The starting design is an antibody Fv against glutamate synthase (NADPH), possibly a single domain of it.

Target sequence: MSTQIQTQDAIRTLTNAFAPMNCLIMAARKGCFSFTLVNEHGIARHSERLYPDQYSSAEPLQAVIERTRQALTA

Starting design: VH: EVQLVESGGGLVQPGGSLRLSCAASGFTFRRYIMNWVRQAPGKGLEWVSWISRDSSMIYYADSVKGRFTISRDNAKNSLSLQMNSLRDEDTAVYYCARESTRPFEYGMDVWGQGTTVTVSS VL: DIQMTQSPSSVSASVGDRVTITCRASQGISSDLAWYQQKPGKAPKFLIYAADSLESGVPSRFSGSGSGTDFTLTISSLQPEDFATYYCLQHYSNPSTFGGGTKVEIK

In silico complex, binder last:
């Protein structure tokens, strides 16, 4: 079985991956949470809801980070 | 077009069992949390159960806990509700409903037309 | 469980009237409230999410407001297609719970 990642650890990983952008977290519902990345000018650059299957293990979470980086450079 | 179609309703005696199915089309089913909601004749809506995208998280209303089992088959784009130990108060139209995926929008944005379950002697 | 109390249970109104429906939660639910419209023999239709935001395709005569425990759905000028039953739903905590519904009828 994959190593489980707690919601708090997933949030920390996301926040660190996109520093120095501000990573704003919405409260979780039905096991999900949403994050918004805000640049230094206060402009939201990305928003996404994450589901347990996306954040509860390392490989899916890394995939989220990678595709978000691609979206930010487009 | 985005569509949900329930099936498997019918007449059953108290204590009996019934399995409902919901066929999904027109969207990527595996990316959505799914719900069952029921409505007794002449009554309001009652949420019954939800299941996460990978079935790792499941929740039931207290009224059905231990008797109903929600499941999904993402390869077949189907949602199911196994109903055991049926009671008269389980008589209702049963809807399957898709949860919204937008980051700030929680709610059931697509509903089927429902399937009717009647529990009577 | 969070109980949702809707009022009134029914209202008789004419085309063009302003109709207001209220929903009260037994505890604070922030803005985690949705509104649904249901016509006889049909499945519910999603109207409003996050208490005050309209779902795509919903006419601007519908509006929602409130946070915490007290919420309102308003139809500013009732149209013939708006005669239906309206439900609120909280999604703040499990189990999600609906209000008892408000039937809007032609006068």
């Amino acid at each position: 079985m994959s190593t489980q990642i707690q919601t708090q650890d997933a949030i920390r990983t996301l926040t660190n991956a996109f520093a120095p952008m501000n990573c704003l977290i919405m409260a979780a519902r039905k096991g999900c949470f949403s994050f918004t990345l805000v640049n230094e000018h206060g402009i939201a650059r990305h928003s996404e809801r994450l589901y347990p299957d996306q954040y509860s293990s390392a490989e899916p979470l890394q995939a989220v980070i990678e595709r978000t980086r691609q979206a930010l450079t487009a | 077009e985005v569509q949900l179609v329930e099936s498997g309703g019918g007449l059953v005696q108290p204590g009996g069992s019934l399995r409902l199915s919901c066929a999904a089309s027109g969207f990527t089913f595996r990316r959505y949390i799914m719900n069952w909601v029921r409505q007794a004749p002449g009554k309001g809506l009652e949420w019954v159960s939800w299941i996460s995208r990978d079935s790792s998280m499941i929740y039931y209303a207290d009224s059905v806990k231990g008797r109903f089992t929600i499941s999904r088959d993402n390869a077949k784009n189907s949602l199911s509700l196994q109903m055991n130990s049926l009671r008269d108060e389980d008589t209702a139209v049963y809807y399957c409903a898709r949860e919204s995926t937008r980051p700030f929008e929680y709610g059931m944005d697509v509903w089927g037309q429902g399937t009717t379950v009647t529990v009577s002697s | 469980d969070i109980q949702m109390t809707q009022s009134p249970s029914s209202v008789s109104a004419s085309v063009g009237d302003r109709v207001t429906i209220t929903c009260r939660a037994s505890q604070g639910i922030s803005s985690d409230l949705a509104w649904y419209q249901q016509k006889p023999g049909k499945a519910p239709k999603f109207l409003i999410y996050a208490a005050d935001s309209l779902e795509s395709g919903v006419p601007s005569r519908f509006s929602g407001s409130g946070s915490g425990t007290d919420f309102t759905l308003t139809i500013s000028s009732l149209q013939p297609e708006d005669f239906a039953t309206y439900y609120c739903l909280q999604h703040y905590s499990n189990p999600s719970t609906f209000g008892g519904g408000t039937k809007v009828e032609i006068k």

Binder residues carry H: or L: for the heavy or light chain, each numbered sequentially, and target residues have no prefix. All structures and shifts in binding here come from computation, not measurement.

The CDR-H3 loop lies along the target's strands, making backbone hydrogen bonds to S34 and R49. Salt bridges join H:E99 to K30 and L:D32 to R29 on a target loop, and H:R53 to D53 on a helix. Each mutant is compared with its parent, the best design so far.

## Mutant 1

What does H:R53K/H:S56M/L:Y92F do?

It ranks far lower, with no reliable pose. In the parent, H:R53 pairs with D53 and rests against Y51 and Q54, H:S56 grazes P52, and L:Y92 lies against R29. Lysine keeps the charge but may not reproduce arginine's broad contact, though no change is tested alone.

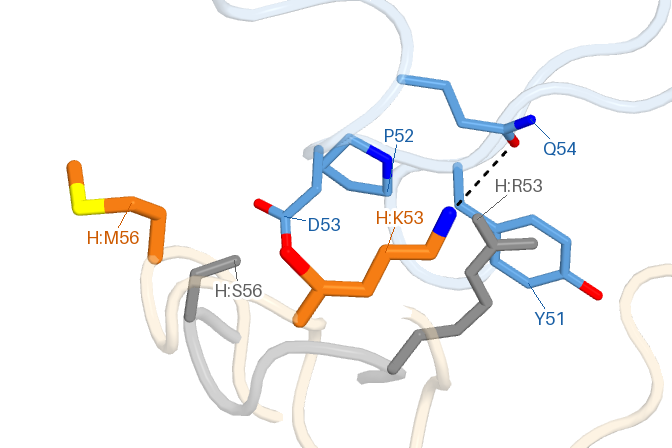
H:R53K and H:S56M are shown near Y51, P52, D53 and Q54, with old side chains gray, new ones orange and target residues blue. Here and below, any dashes link polar atoms that lie close in one sampled model; the text counts only contacts that most of the models share.

## Mutant 2

How does H:R102Y/L:D32Q fare?

It comes out far behind in the prediction, and its placement is uncertain. H:R102 bonds to R49 through its backbone, which tyrosine could also do. Neutral glutamine, however, cannot keep the L:D32 salt bridge to R29, a plausible cost.

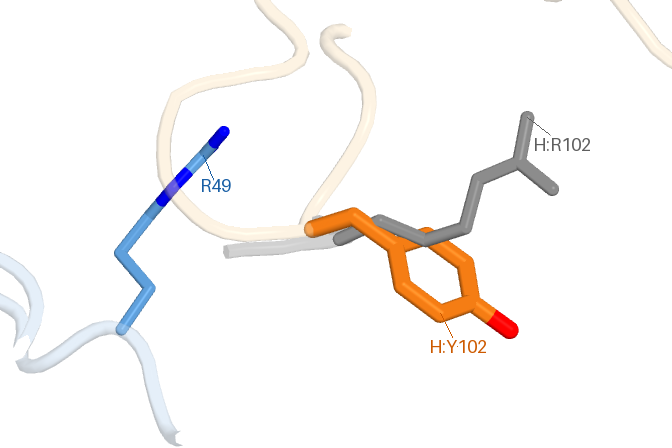
H:R102Y is overlaid on the parent's pose beside R49.

## Mutant 3

Does H:P103L/H:Y106R help or hurt?

The pair is predicted to be very harmful, leaving no dependable pose. H:P103 bonds to S34 and sits against S47 and E48, while H:Y106 contacts R29 and R49. Leucine may loosen the loop, and those two arginines may repel a third.

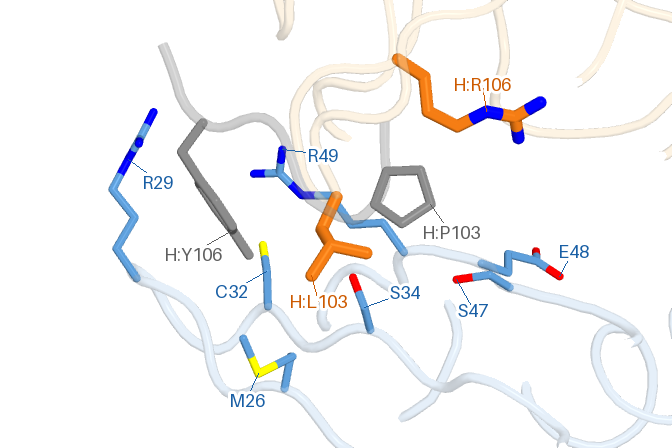
H:P103L and H:Y106R appear with R29, S34, S47, E48 and R49.

## Mutant 4

Where does H:R53Y/H:E99T rank?

Far lower, and the model cannot place it with confidence. The changes remove the charges that pair with D53 and K30, so either lost salt bridge could be responsible.

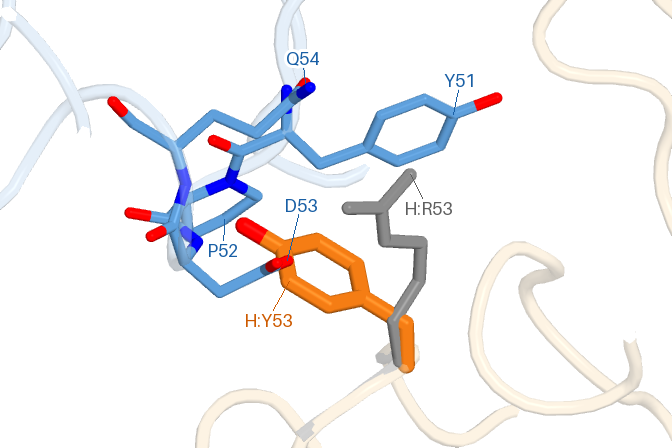
H:R53Y is superimposed on the parent's pose near Y51, P52, D53 and Q54.

## Mutant 5

What follows from H:R102D/L:N94D?

This mutant comes out ahead in the prediction and becomes the parent. H:D102 keeps the backbone bond to R49, and L:D94 brushes K30 where asparagine had no steady contact. With so little altered, the gain may reflect a better charge match to this positive surface.

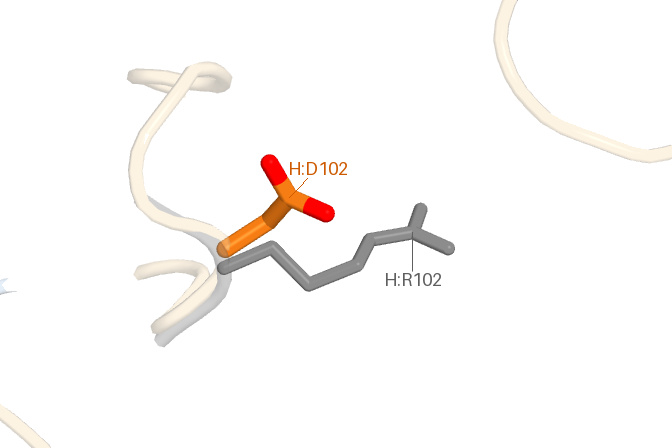
H:R102D is shown with no target residue close enough to draw.

## Mutant 6

How does H:R53P/H:P103S compare?

By the model, it is much less likely to bind, and no pose is convincing. H:P53 cannot supply arginine's salt bridge to D53. Serine at H:103 removes a rigid ring that may shape the backbone for bonding to S34.

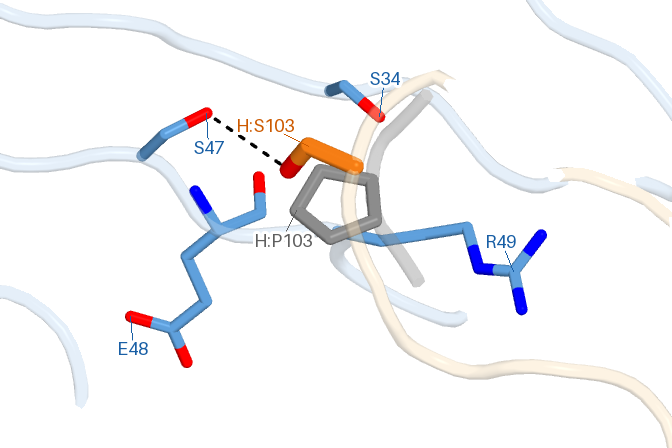
H:P103S appears beside S34, S47, E48 and R49.

## Mutant 7

What is the effect of H:E105I/L:H91Y/L:P95L?

The set is predicted to be beneficial, and all three changes carry forward. H:I105 retains the backbone bond to R49. L:Y91 only grazes R29, losing histidine's backbone bond, and L:95 has no steady contact before or after.

Elsewhere, H:Y106 gains a hydrogen bond to the R29 backbone, while H:N35 loses one to K30. The benefit may be indirect, but the contacts do not reveal which change supplies it.

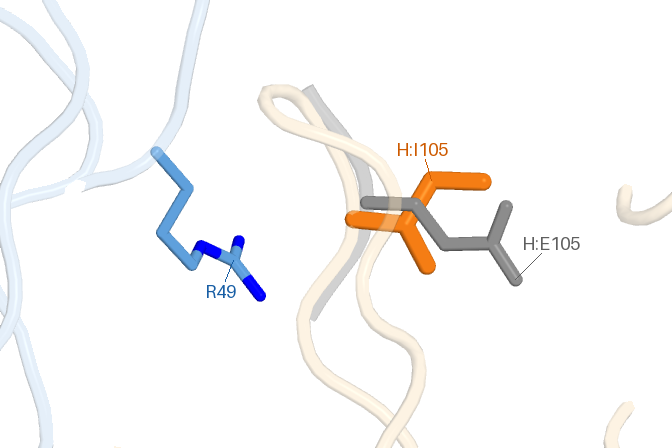
H:E105I is shown next to R49.

## Mutant 8

What happens with H:I33H/L:Y91T?

It falls far behind in the prediction, without a trustworthy pose. H:I33 nestles against K30 and Y51, where a polar histidine ring may fit poorly. L:Y91 has little contact with R29, but threonine there could also contribute.

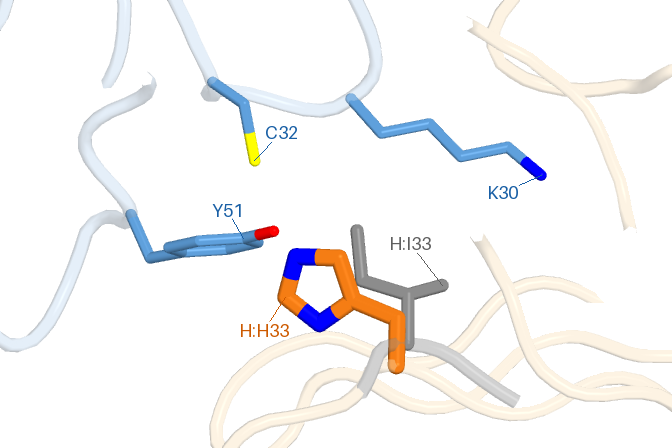
H:I33H appears with K30, C32 and Y51.

## Mutant 9

How does the model judge H:D102Q/H:Y106E/L:Y91P?

It ranks lower. H:E106 gains a salt bridge to R49 and still touches R29, but loses tyrosine's hydrogen bonds to the A27 and R29 backbones. H:Q102 loses the bond to R49, while L:91 still only skims R29. The bond to S34 shifts from H:P103 to H:F104, which leaves S47. One new charge pair apparently cannot repay these losses.

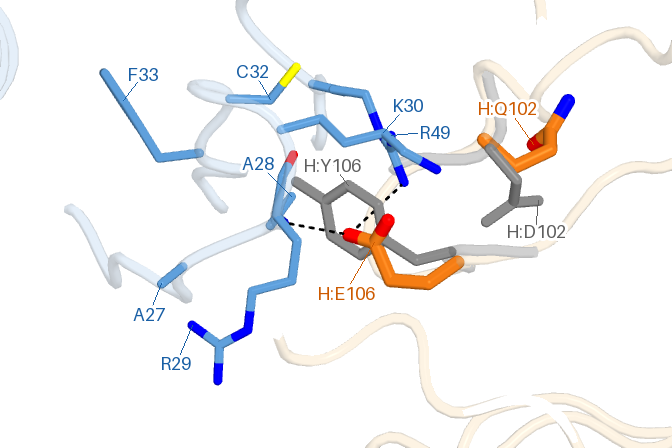
H:Y106E and H:D102Q are shown with A27, R29, K30 and R49.

## Mutant 10

Is H:D54S/H:E99I/L:S96R more or less likely to bind?

Much less, by the model, which finds no clear pose. Serine removes the like-charge encounter between H:D54 and D53. Yet K30 loses its partner H:E99, and an arginine replaces the nearby L:S96, which probably outweighs any relief.

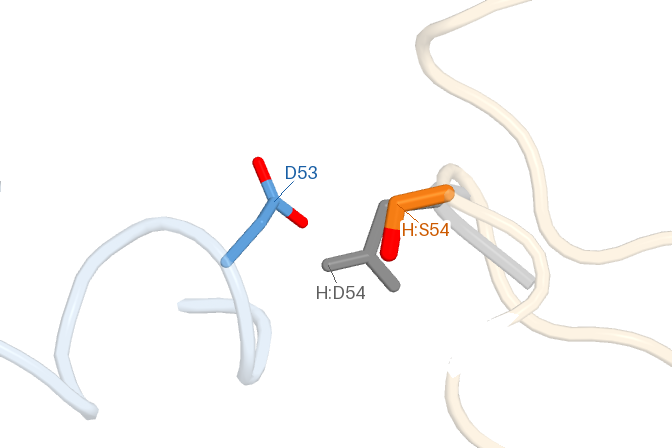
H:D54S is overlaid on the parent's pose beside D53.

## Mutant 11

What comes of H:R53S/H:Y106V/L:Y91A?

These changes are predicted to be strongly deleterious, and the pose is unresolved. All three side chains shrink, presumably forfeiting the salt bridge to D53, the H:Y106 bonds to A27 and R29, and the light touch of L:Y91 on R29.

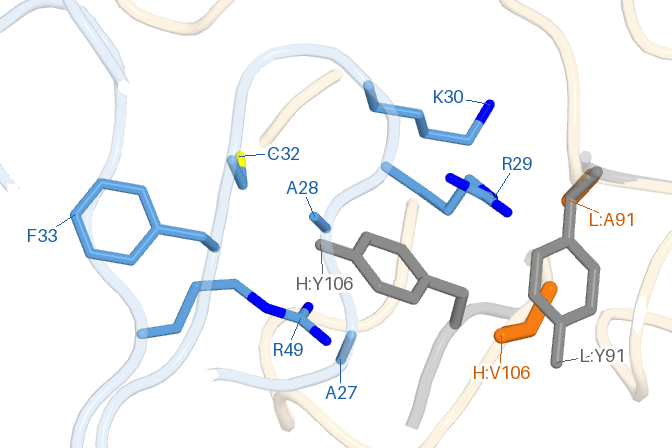
H:Y106V and L:Y91A are laid onto the parent's pose near A27, R29, K30 and R49.

## Mutant 12

Where does H:W50E/L:D32Y/L:S96E land?

It is predicted to be roughly neutral, so the parent stays. H:E50 adds a salt bridge to tryptophan's contact with K30, and L:E96 pairs with both R29 and K30, where serine merely grazed K30. L:Y32 trades its salt bridge to R29 for a hydrogen bond to the A28 backbone. H:E99 also lets go of K30, so the new acids seem to replace existing pairings more than add to them.

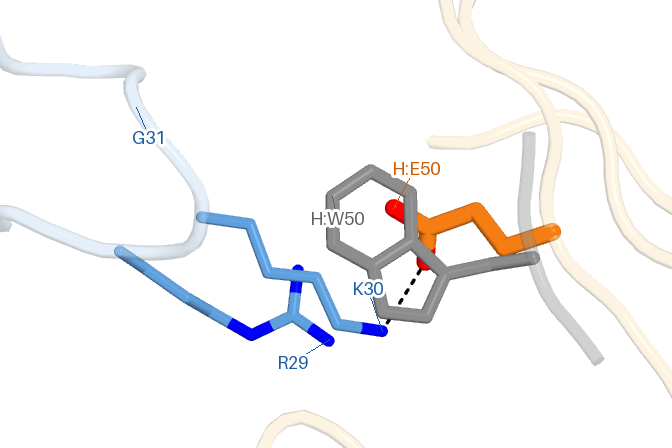
H:W50E appears with R29, K30 and G31.

## Mutant 13

How does H:W50R/H:S100Y/H:Y106V perform?

The prediction puts it far behind, with no credible pose. Arginine brings positive charge where H:W50 met K30, and tyrosine may crowd the spot where H:S100 bonds to R49. Valine lacks the reach and hydroxyl of H:Y106.

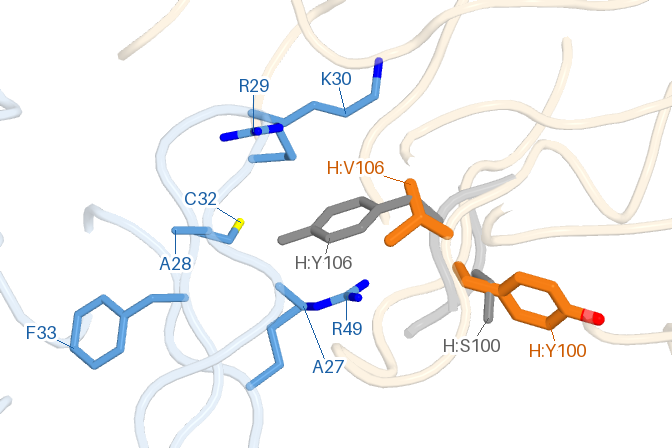
H:Y106V and H:S100Y are superimposed on the parent's pose near A27, R29, K30 and R49.

## Mutant 14

What does the model make of H:E99Q/H:D102T?

It ranks far lower and cannot be placed reliably. Glutamine preserves the size of H:E99 but cannot form its salt bridge to K30. Threonine removes another acid, whose backbone bonds to R49, so lost negative charge is a likely cause.

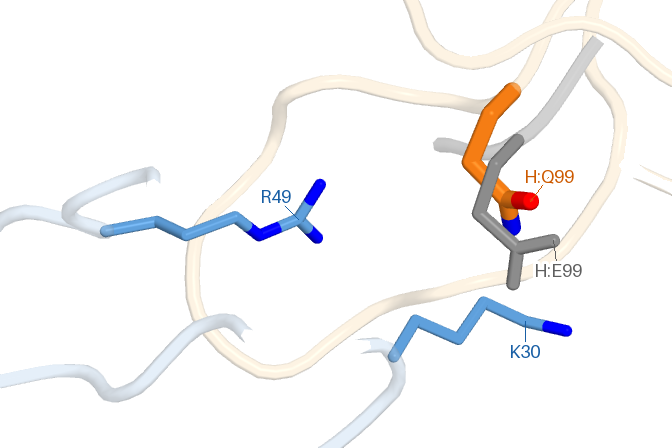
H:E99Q is shown beside K30 and R49.

## Mutant 15

What results from H:D102R/L:Y91H?

Restoring these two starting residues is predicted to be very harmful. The H:102 bond to R49 fades to a slight touch, and L:H91 only brushes R29 and K30. H:F104 takes over the S34 bond from H:P103 and leaves S47, suggesting that the loop slips.

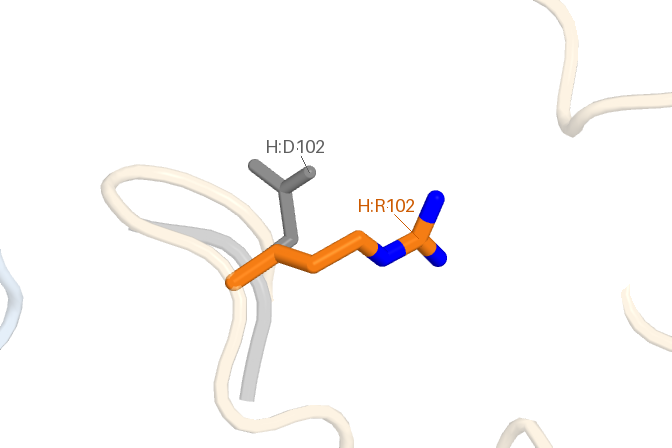
H:D102R appears without any target residue near enough to draw.

## Mutant 16

How does H:M57Y/H:D102Q/H:Y106V turn out?

It comes out far behind in the prediction. H:Y57 keeps contact with P52 but loses G31, and H:Q102 drops the bond to R49. H:V106 scarcely reaches A28 and R49, giving up tyrosine's extensive contacts. A regained bond from H:N35 to K30 evidently does not compensate.

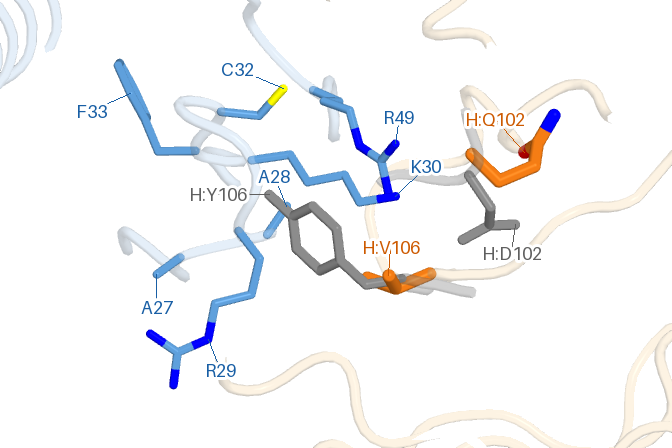
H:Y106V and H:D102Q are shown with A27, A28, R29, K30 and R49.

## The resulting design

Mutant 7 is the best overall, carrying H:R102D/H:E105I/L:H91Y/L:N94D/L:P95L. It ranks far higher than the start and has a confidently predicted interface.

Final design: VH: EVQLVESGGGLVQPGGSLRLSCAASGFTFRRYIMNWVRQAPGKGLEWVSWISRDSSMIYYADSVKGRFTISRDNAKNSLSLQMNSLRDEDTAVYYCARESTDPFIYGMDVWGQGTTVTVSS VL: DIQMTQSPSSVSASVGDRVTITCRASQGISSDLAWYQQKPGKAPKFLIYAADSLESGVPSRFSGSGSGTDFTLTISSLQPEDFATYYCLQYYSDLSTFGGGTKVEIK

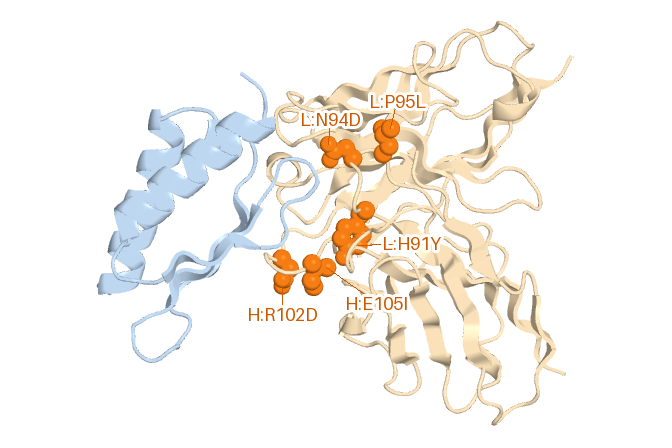
The whole final complex shows the target in pale blue, the binder in pale orange and side chains differing from the start as orange spheres.

## What this target wants

The predictions favor acids facing the target's basic loop, with H:E99 at K30 and L:D32 at R29, although acids at H:50 and L:96 can apparently stand in. The helix calls for the opposite charge, with H:R53 meeting D53.

They also favor a CDR-H3 backbone aligned with S34 and R49, with aspartate at H:102, proline at H:103 and a tyrosine at H:106 that reaches the backbones of A27 and R29. Nonpolar side chains complete the fit: H:I33 against K30 and Y51, H:M57 against G31 and P52, and H:F104 against M26 and S47.

Because every mutant combines changes, these individual preferences are inferences. Together, the predictions argue against adding positive charge near R29, K30 or R49, removing a salt bridge without a replacement, and giving up the rings of H:P103 or H:Y106.